A minibinder against a GAF domain-containing protein from Verrucomicrobiota

The starting design is a helical minibinder of 92 residues, set against a mostly helical surface of a GAF domain-containing protein from Verrucomicrobiota. All structures and outcomes here come from computed predictions of the interface, and none has been confirmed by experiment.

Target sequence: MSMMKTTTCKDLQAIGAFVLAGGCTKSRIKQVAEMIRAARNYRWVGIYKIAKKEFAIVSETGDEPPAYPRFPITQGLCGAVLETGKPIIVGDVHKDPRYLPTFHTTRSEIIVPMTNNHKHIVGMLDAESDKLNAFGDEDRQFLERAAGLIAHCLV

Starting binder sequence: MLKELVKSFLKGVFAPKTFPSEEEYIEFSDRLMKALETEEDIEVARLALTMVLVMEIQLSDYDASKKVKRRVAEAKELVKRALDRIERKLRQ

This is the structural model for those sequences.
Amino acid sequence: MSMMKTTTCKDLQAIGAFVLAGGCTKSRIKQVAEMIRAARNYRWVGIYKIAKKEFAIVSETGDEPPAYPRFPITQGLCGAVLETGKPIIVGDVHKDPRYLPTFHTTRSEIIVPMTNNHKHIVGMLDAESDKLNAFGDEDRQFLERAAGLIAHCLV
Amino acid sequence: MLKELVKSFLKGVFAPKTFPSEEEYIEFSDRLMKALETEEDIEVARLALTMVLVMEIQLSDYDASKKVKRRVAEAKELVKRALDRIERKLRQ
């Protein structure tokens, strides 16, 4: 049996049903980012797409944009995820030399790749916190499944 | 036909009293696989992928039989192949 909790399954079902009901417009993907944030009470959630060798923000929660809404695919924790194809969890961003700041208040971060049906990474799903060590394996499982539900929306 | 199947599935997902039975998941999977044989609309095929992923999430809530898991996995593979077929046509 999966380690996934019943409430996590219900949150993922709600995200999937939202996409099924209305598709992948830009406004709906912004709403999906907020659904992801609210489901786990994350401080901030962002969705980046890969275009022309850059990561470019396409959806984020909150009132302020990230410090780097566009940056090269070789940079940041997103660049590291792209290189390995595997999620990265950072308990303290100030101790990770790969970190490219999003907000000065960010202390920990998790990034999962968004992969299309051809096993190509098309984007990144990024969650951040102002608390140290805010993310664990449950967050990784939730975010990977959420990324899978919506990756086709980035193409 | 595929749009109608998606609507039927959504009624089950939004019905708070019951989740589909294993027989209903198998029926949805079989109907999905048949509809995909002739589907040419990329957006509709992308919704089919979301539908099969939601079915996998729902099945993870309990110890689903090998039969239902295999049938949903078969449907997922056919959705992926249909997406690939349609995408290639759009690039022509």

The binder's third helix supplies most of the interface, running from Arg46 beside target His152 to Asp61 beside target Cys9. Its first helix covers target Ala17, Leu20 and Ala21, and its fourth reaches target His118. Below, residues belong to the binder unless marked as the target's.

1. Met51 to Val is predicted to be tolerated, with no clear change. Like methionine, valine rests against target Leu20 from the third helix, so a long side chain appears unnecessary. Val6 loses touch with target Leu20, and Thr50 with target Val19. The starting design remains the running best.

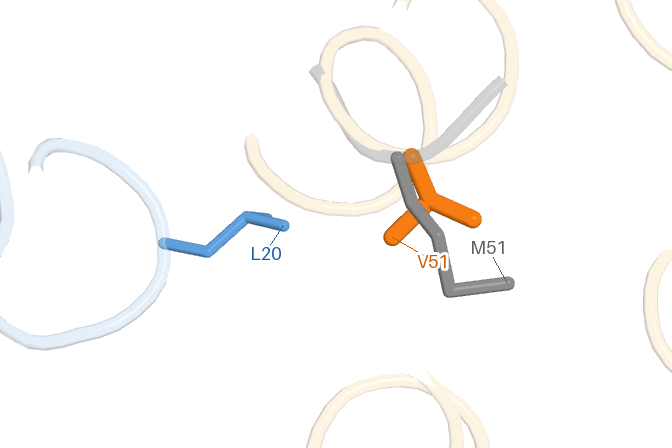
Met51 to Val beside target Leu20, with the old side chain gray, the new one orange and the target blue. Each close-up shows one of several predicted models, with close polar atoms joined by dashes; some don't hold up in repeat predictions, and the text doesn't count them.

2. Asp61 to Ser is predicted to be strongly advantageous and is carried forward. Both residues touch target Cys9 from the third helix, but Phe19 now meets that cysteine too, Ile57 reaches target Met4, and Val54 replaces Gln58 in packing against target Gln13. A small, neutral side chain may let this end settle without the cost of burying a charge.

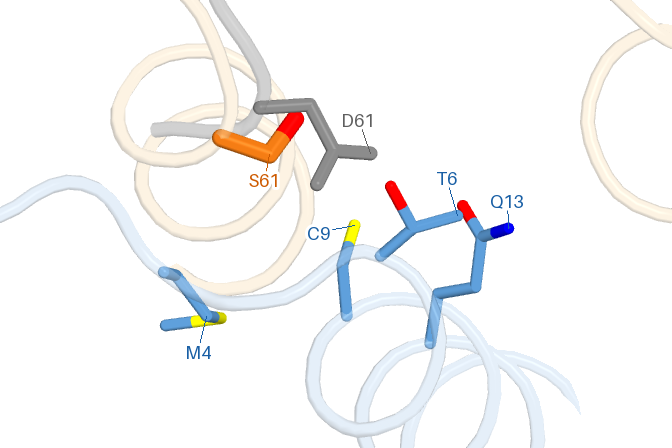
Asp61 to Ser, with target Met4, Thr6, Cys9 and Gln13.

3. Together, Phe9 to Tyr and Leu53 to Gln are predicted to be severely damaging, and neither is kept. Tyr9 still meets target Leu20, while Gln53 stays against target Leu149 and hydrogen-bonds to the backbone of target Gly148. Losses elsewhere include the hydrogen bond from Thr50 to target His152. Each mutation puts a polar group beside a target leucine, so either could be responsible.

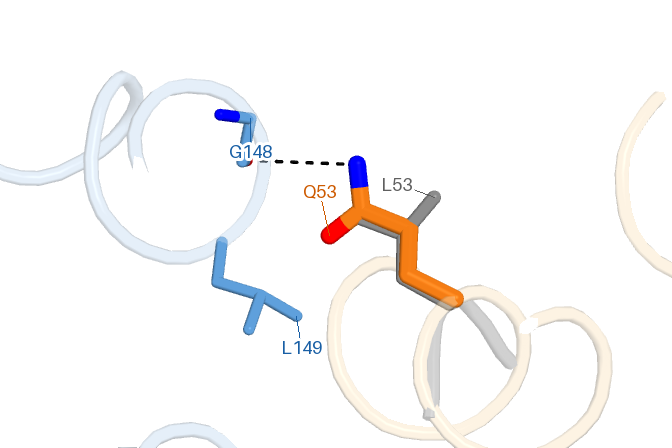
Leu53 to Gln, with target Gly148 and Leu149.

4. Thr50 to Val is predicted to be tolerated, leaving the running best unchanged. Valine has threonine's shape and keeps its contacts with target Gly16, Val19 and Leu20, but lacks the hydroxyl that bonds to target His152. That bond seems dispensable, although new contacts, such as Ile57 with target Arg145, may offset its loss.

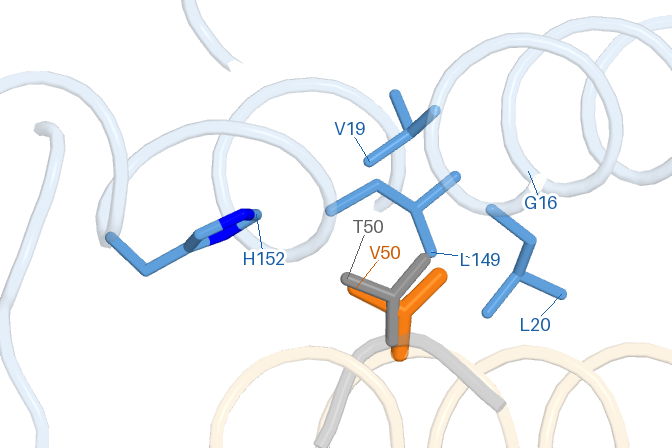
Thr50 to Val, with target Gly16, Val19, Leu20 and His152.

5. For Lys67 to Arg, the predicted effect is neutral, and lysine stays. This fourth-helix position keeps its positive charge, and neither side chain has a lasting contact with the target.

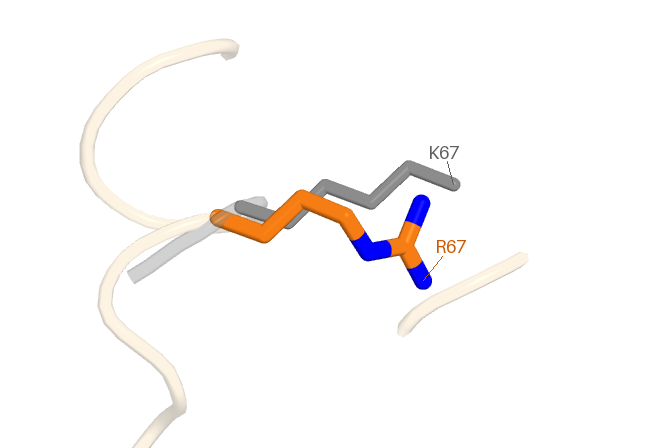
Lys67 to Arg, with no target residue near enough to be drawn.

6. The pairing of Phe14 to Val with Ser61 to Arg is predicted to be severely damaging and is dropped. Beforehand, Phe14 touches target Ala17 and Ser61 touches target Cys9. The variant cannot be placed reliably on the target, so its contacts are unknown. Crowding by the bulky, charged arginine is plausible, but its effect cannot be separated from the valine's.

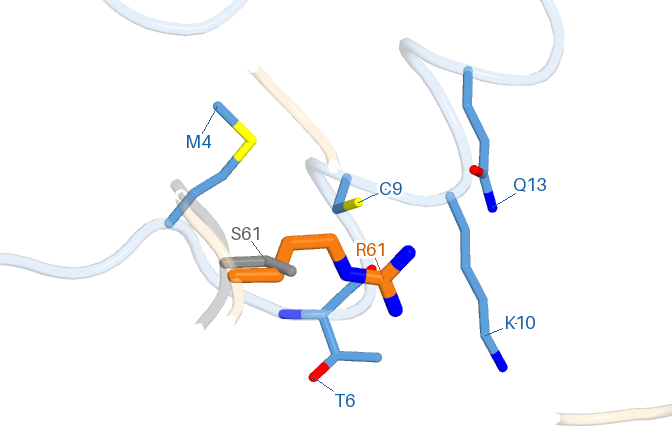
Ser61 to Arg, overlaid on the earlier design's pose, with target Met4, Cys9, Lys10 and Gln13.

7. A variant with Val6 to Glu and Leu49 to Thr is predicted to be severely damaging, so the running best stands. Val6 rests on target Leu20, whereas glutamate only grazes target Leu20 and Ala21. Position 49 trades packing against target His152 for a hydrogen bond to target Asn117, and Leu10 leaves target Ala21. The cost may lie in a charge beside a nonpolar patch, the lost leucine packing, or both.

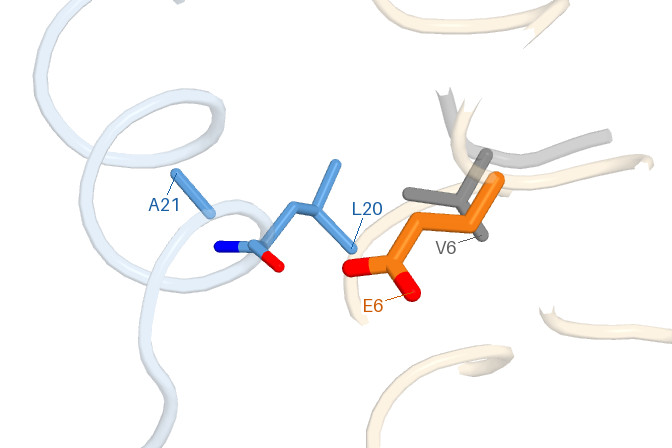
Val6 to Glu, with target Leu20 and Ala21.

8. Phe14 to Glu with Thr50 to Val is predicted to be advantageous, and both enter the running best. Glu14, in the first helix, gives up the contact with target Ala17, while Val50 lies against target Val19 and Leu20 without the bond to target His152. Ile57 gains target Arg145 and Leu83 gains target Asn117, as in variant 4. Since valine alone is neutral there, the gain seems to need Glu14, alone or in combination, though the contacts do not show why.

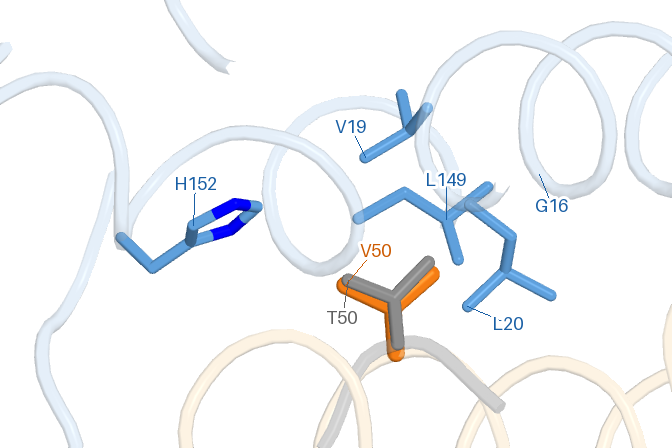
Thr50 to Val, with target Gly16, Val19, Leu20, Leu149 and His152.

9. Leu53 to Glu and Glu56 to Asp are predicted to be tolerated as a pair, without a gain, and are not retained. Position 53 goes from packing against target Leu149 to merely brushing it, while position 56 turns a glancing contact with target Arg145 into a salt bridge. The ion pair may compensate for the looser packing.

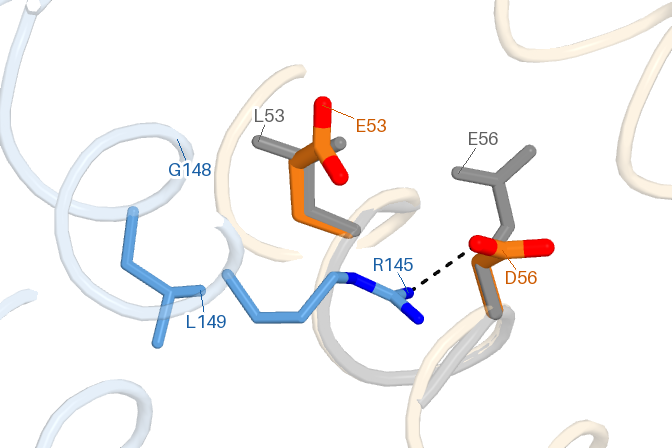
Leu53 to Glu and Glu56 to Asp, with target Arg145, Gly148 and Leu149.

10. Arg46 to Leu is predicted to be severely damaging, and arginine stays. Early in the third helix, arginine lies against target His152 and Val155; with leucine, no dependable arrangement of the complex emerges. This edge of the site may prefer a side chain with a polar end, but there are no new contacts to test that idea.

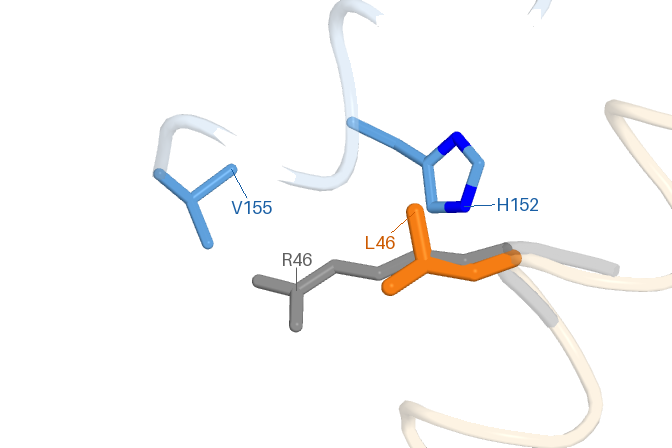
Arg46 to Leu, overlaid on the earlier design's pose, with target His152 and Val155.

11. Leu47 to Lys is predicted to be tolerated, with little effect either way. Lysine's hydrocarbon stem can stand in for leucine against target Leu20, and the residue adds hydrogen bonds to the backbone of target Leu20 and Gly22. These may only repay the cost of taking its amine out of water. The running best is unchanged.

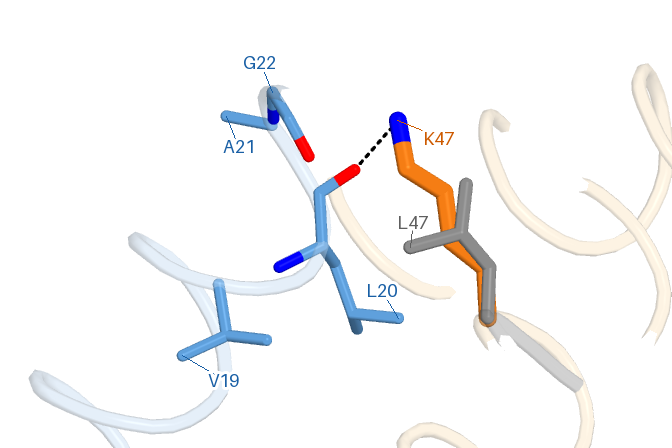
Leu47 to Lys, with target Val19, Leu20, Ala21 and Gly22.

12. Combining Pro16 to Gly with Leu47 to Lys is predicted to be advantageous, and both are carried forward. Lys47 again lies against target Leu20 and bonds to its backbone, while loop position 16 has no stable target contact before or after. Because lysine alone is neutral, glycine appears to matter, perhaps by letting the loop relax and the helices adjust. The contacts, which include the loss of Phe19 from target Cys9, do not explain the gain.

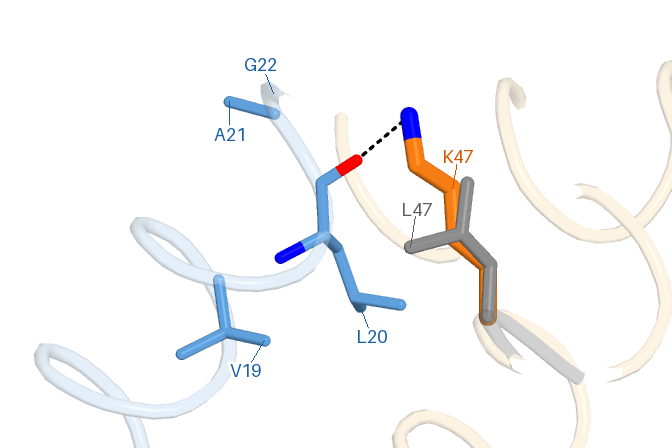
Leu47 to Lys, beside the target stretch from Val19 to Gly22.

13. Val54 to Tyr together with Gln58 to Val is predicted to be damaging, and the pair is set aside. Tyr54 stays over target Gly16 and gains a hydrogen bond to target Gln13. Val58 still touches that glutamine but cannot bond to it as Gln58 does, and Val13 loses contact with it. The ring may be too bulky here, or its new bond a poor substitute for the old.

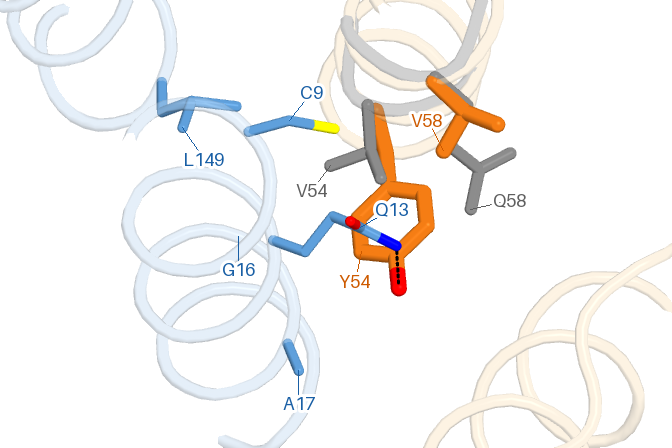
Val54 to Tyr and Gln58 to Val, with target Cys9, Gln13, Gly16 and Ala17.

14. Arg46 to Tyr and Leu83 to Ile are jointly predicted to be tolerated, without displacing the running best. Tyrosine preserves the packing against target His152, and isoleucine, like leucine, only skims target Asn117 from the fourth helix. A positive charge at position 46 thus seems unnecessary.

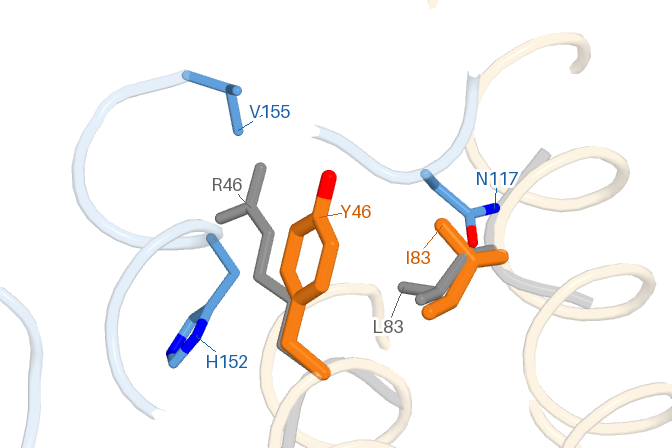
Arg46 to Tyr and Leu83 to Ile, with target Asn117, His152 and Val155.

15. Arg46 to Asp is predicted to be tolerated but no better, so arginine remains. Aspartate still meets target His152 despite the reversed charge, while Val50 gains target Leu149. Arginine, tyrosine and aspartate all have a polar group that leucine lacks, which may explain the pattern. However, the leucine variant also lacks Gly16 and Lys47, so the comparison is imperfect.

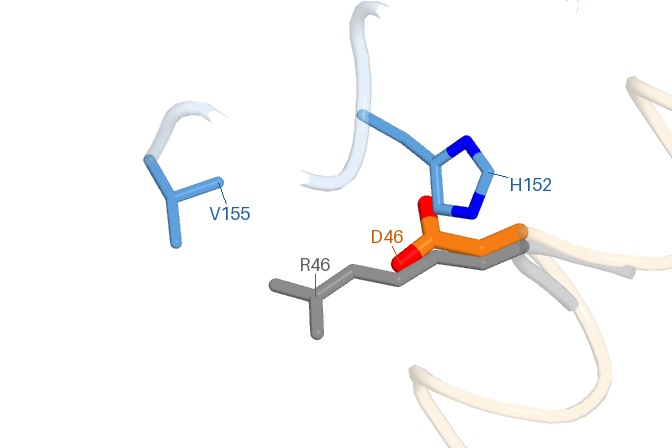
Arg46 to Asp, with target His152 and Val155.

The best design overall is variant 12, which carries Phe14 to Glu, Pro16 to Gly, Leu47 to Lys, Thr50 to Val and Asp61 to Ser. Its interface is modelled with confidence and predicted to be far better than that of the starting design.

Final binder sequence: MLKELVKSFLKGVEAGKTFPSEEEYIEFSDRLMKALETEEDIEVARKALVMVLVMEIQLSSYDASKKVKRRVAEAKELVKRALDRIERKLRQ

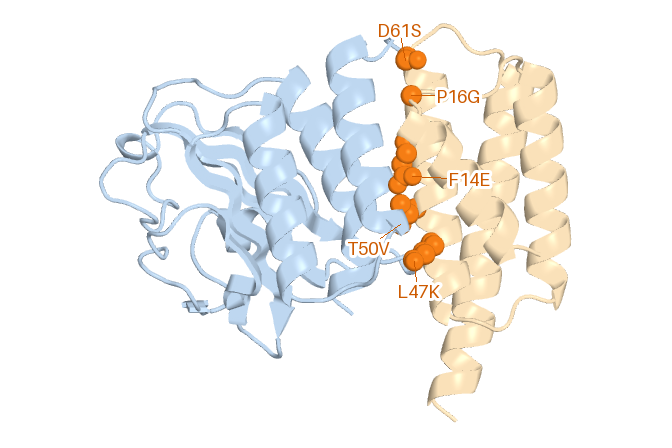
The final complex, with the target pale blue, the binder pale orange and side chains that differ from the start as orange spheres.

For this target, the predictions favor a nonpolar core with polar edges. Phe9, Leu10, Val50 and the stem of Lys47 surround target Leu20, Val54 covers target Gly16, and Leu53 and Ile57 meet target Leu149. Around them, hydrogen bonds join Lys47 to the backbone of target Leu20, Gln58 to target Gln13, Ser60 to target Met4 and Arg145, and Glu87 to target His118.

The clearest single gain comes from a small, neutral residue at position 61, beside target Cys9. Glu14 is favored in company with Val50, and Gly16 with Lys47, while position 46 accepts varied side chains bearing a polar group. The predictions disfavor leucine at 46 and, as pairs only, Tyr9 with Gln53, Val14 with Arg61, Glu6 with Thr49, and Tyr54 with Val58. Several of those pairs form new hydrogen bonds and still fare worse, which suggests preserving the nonpolar fit before adding polar contacts.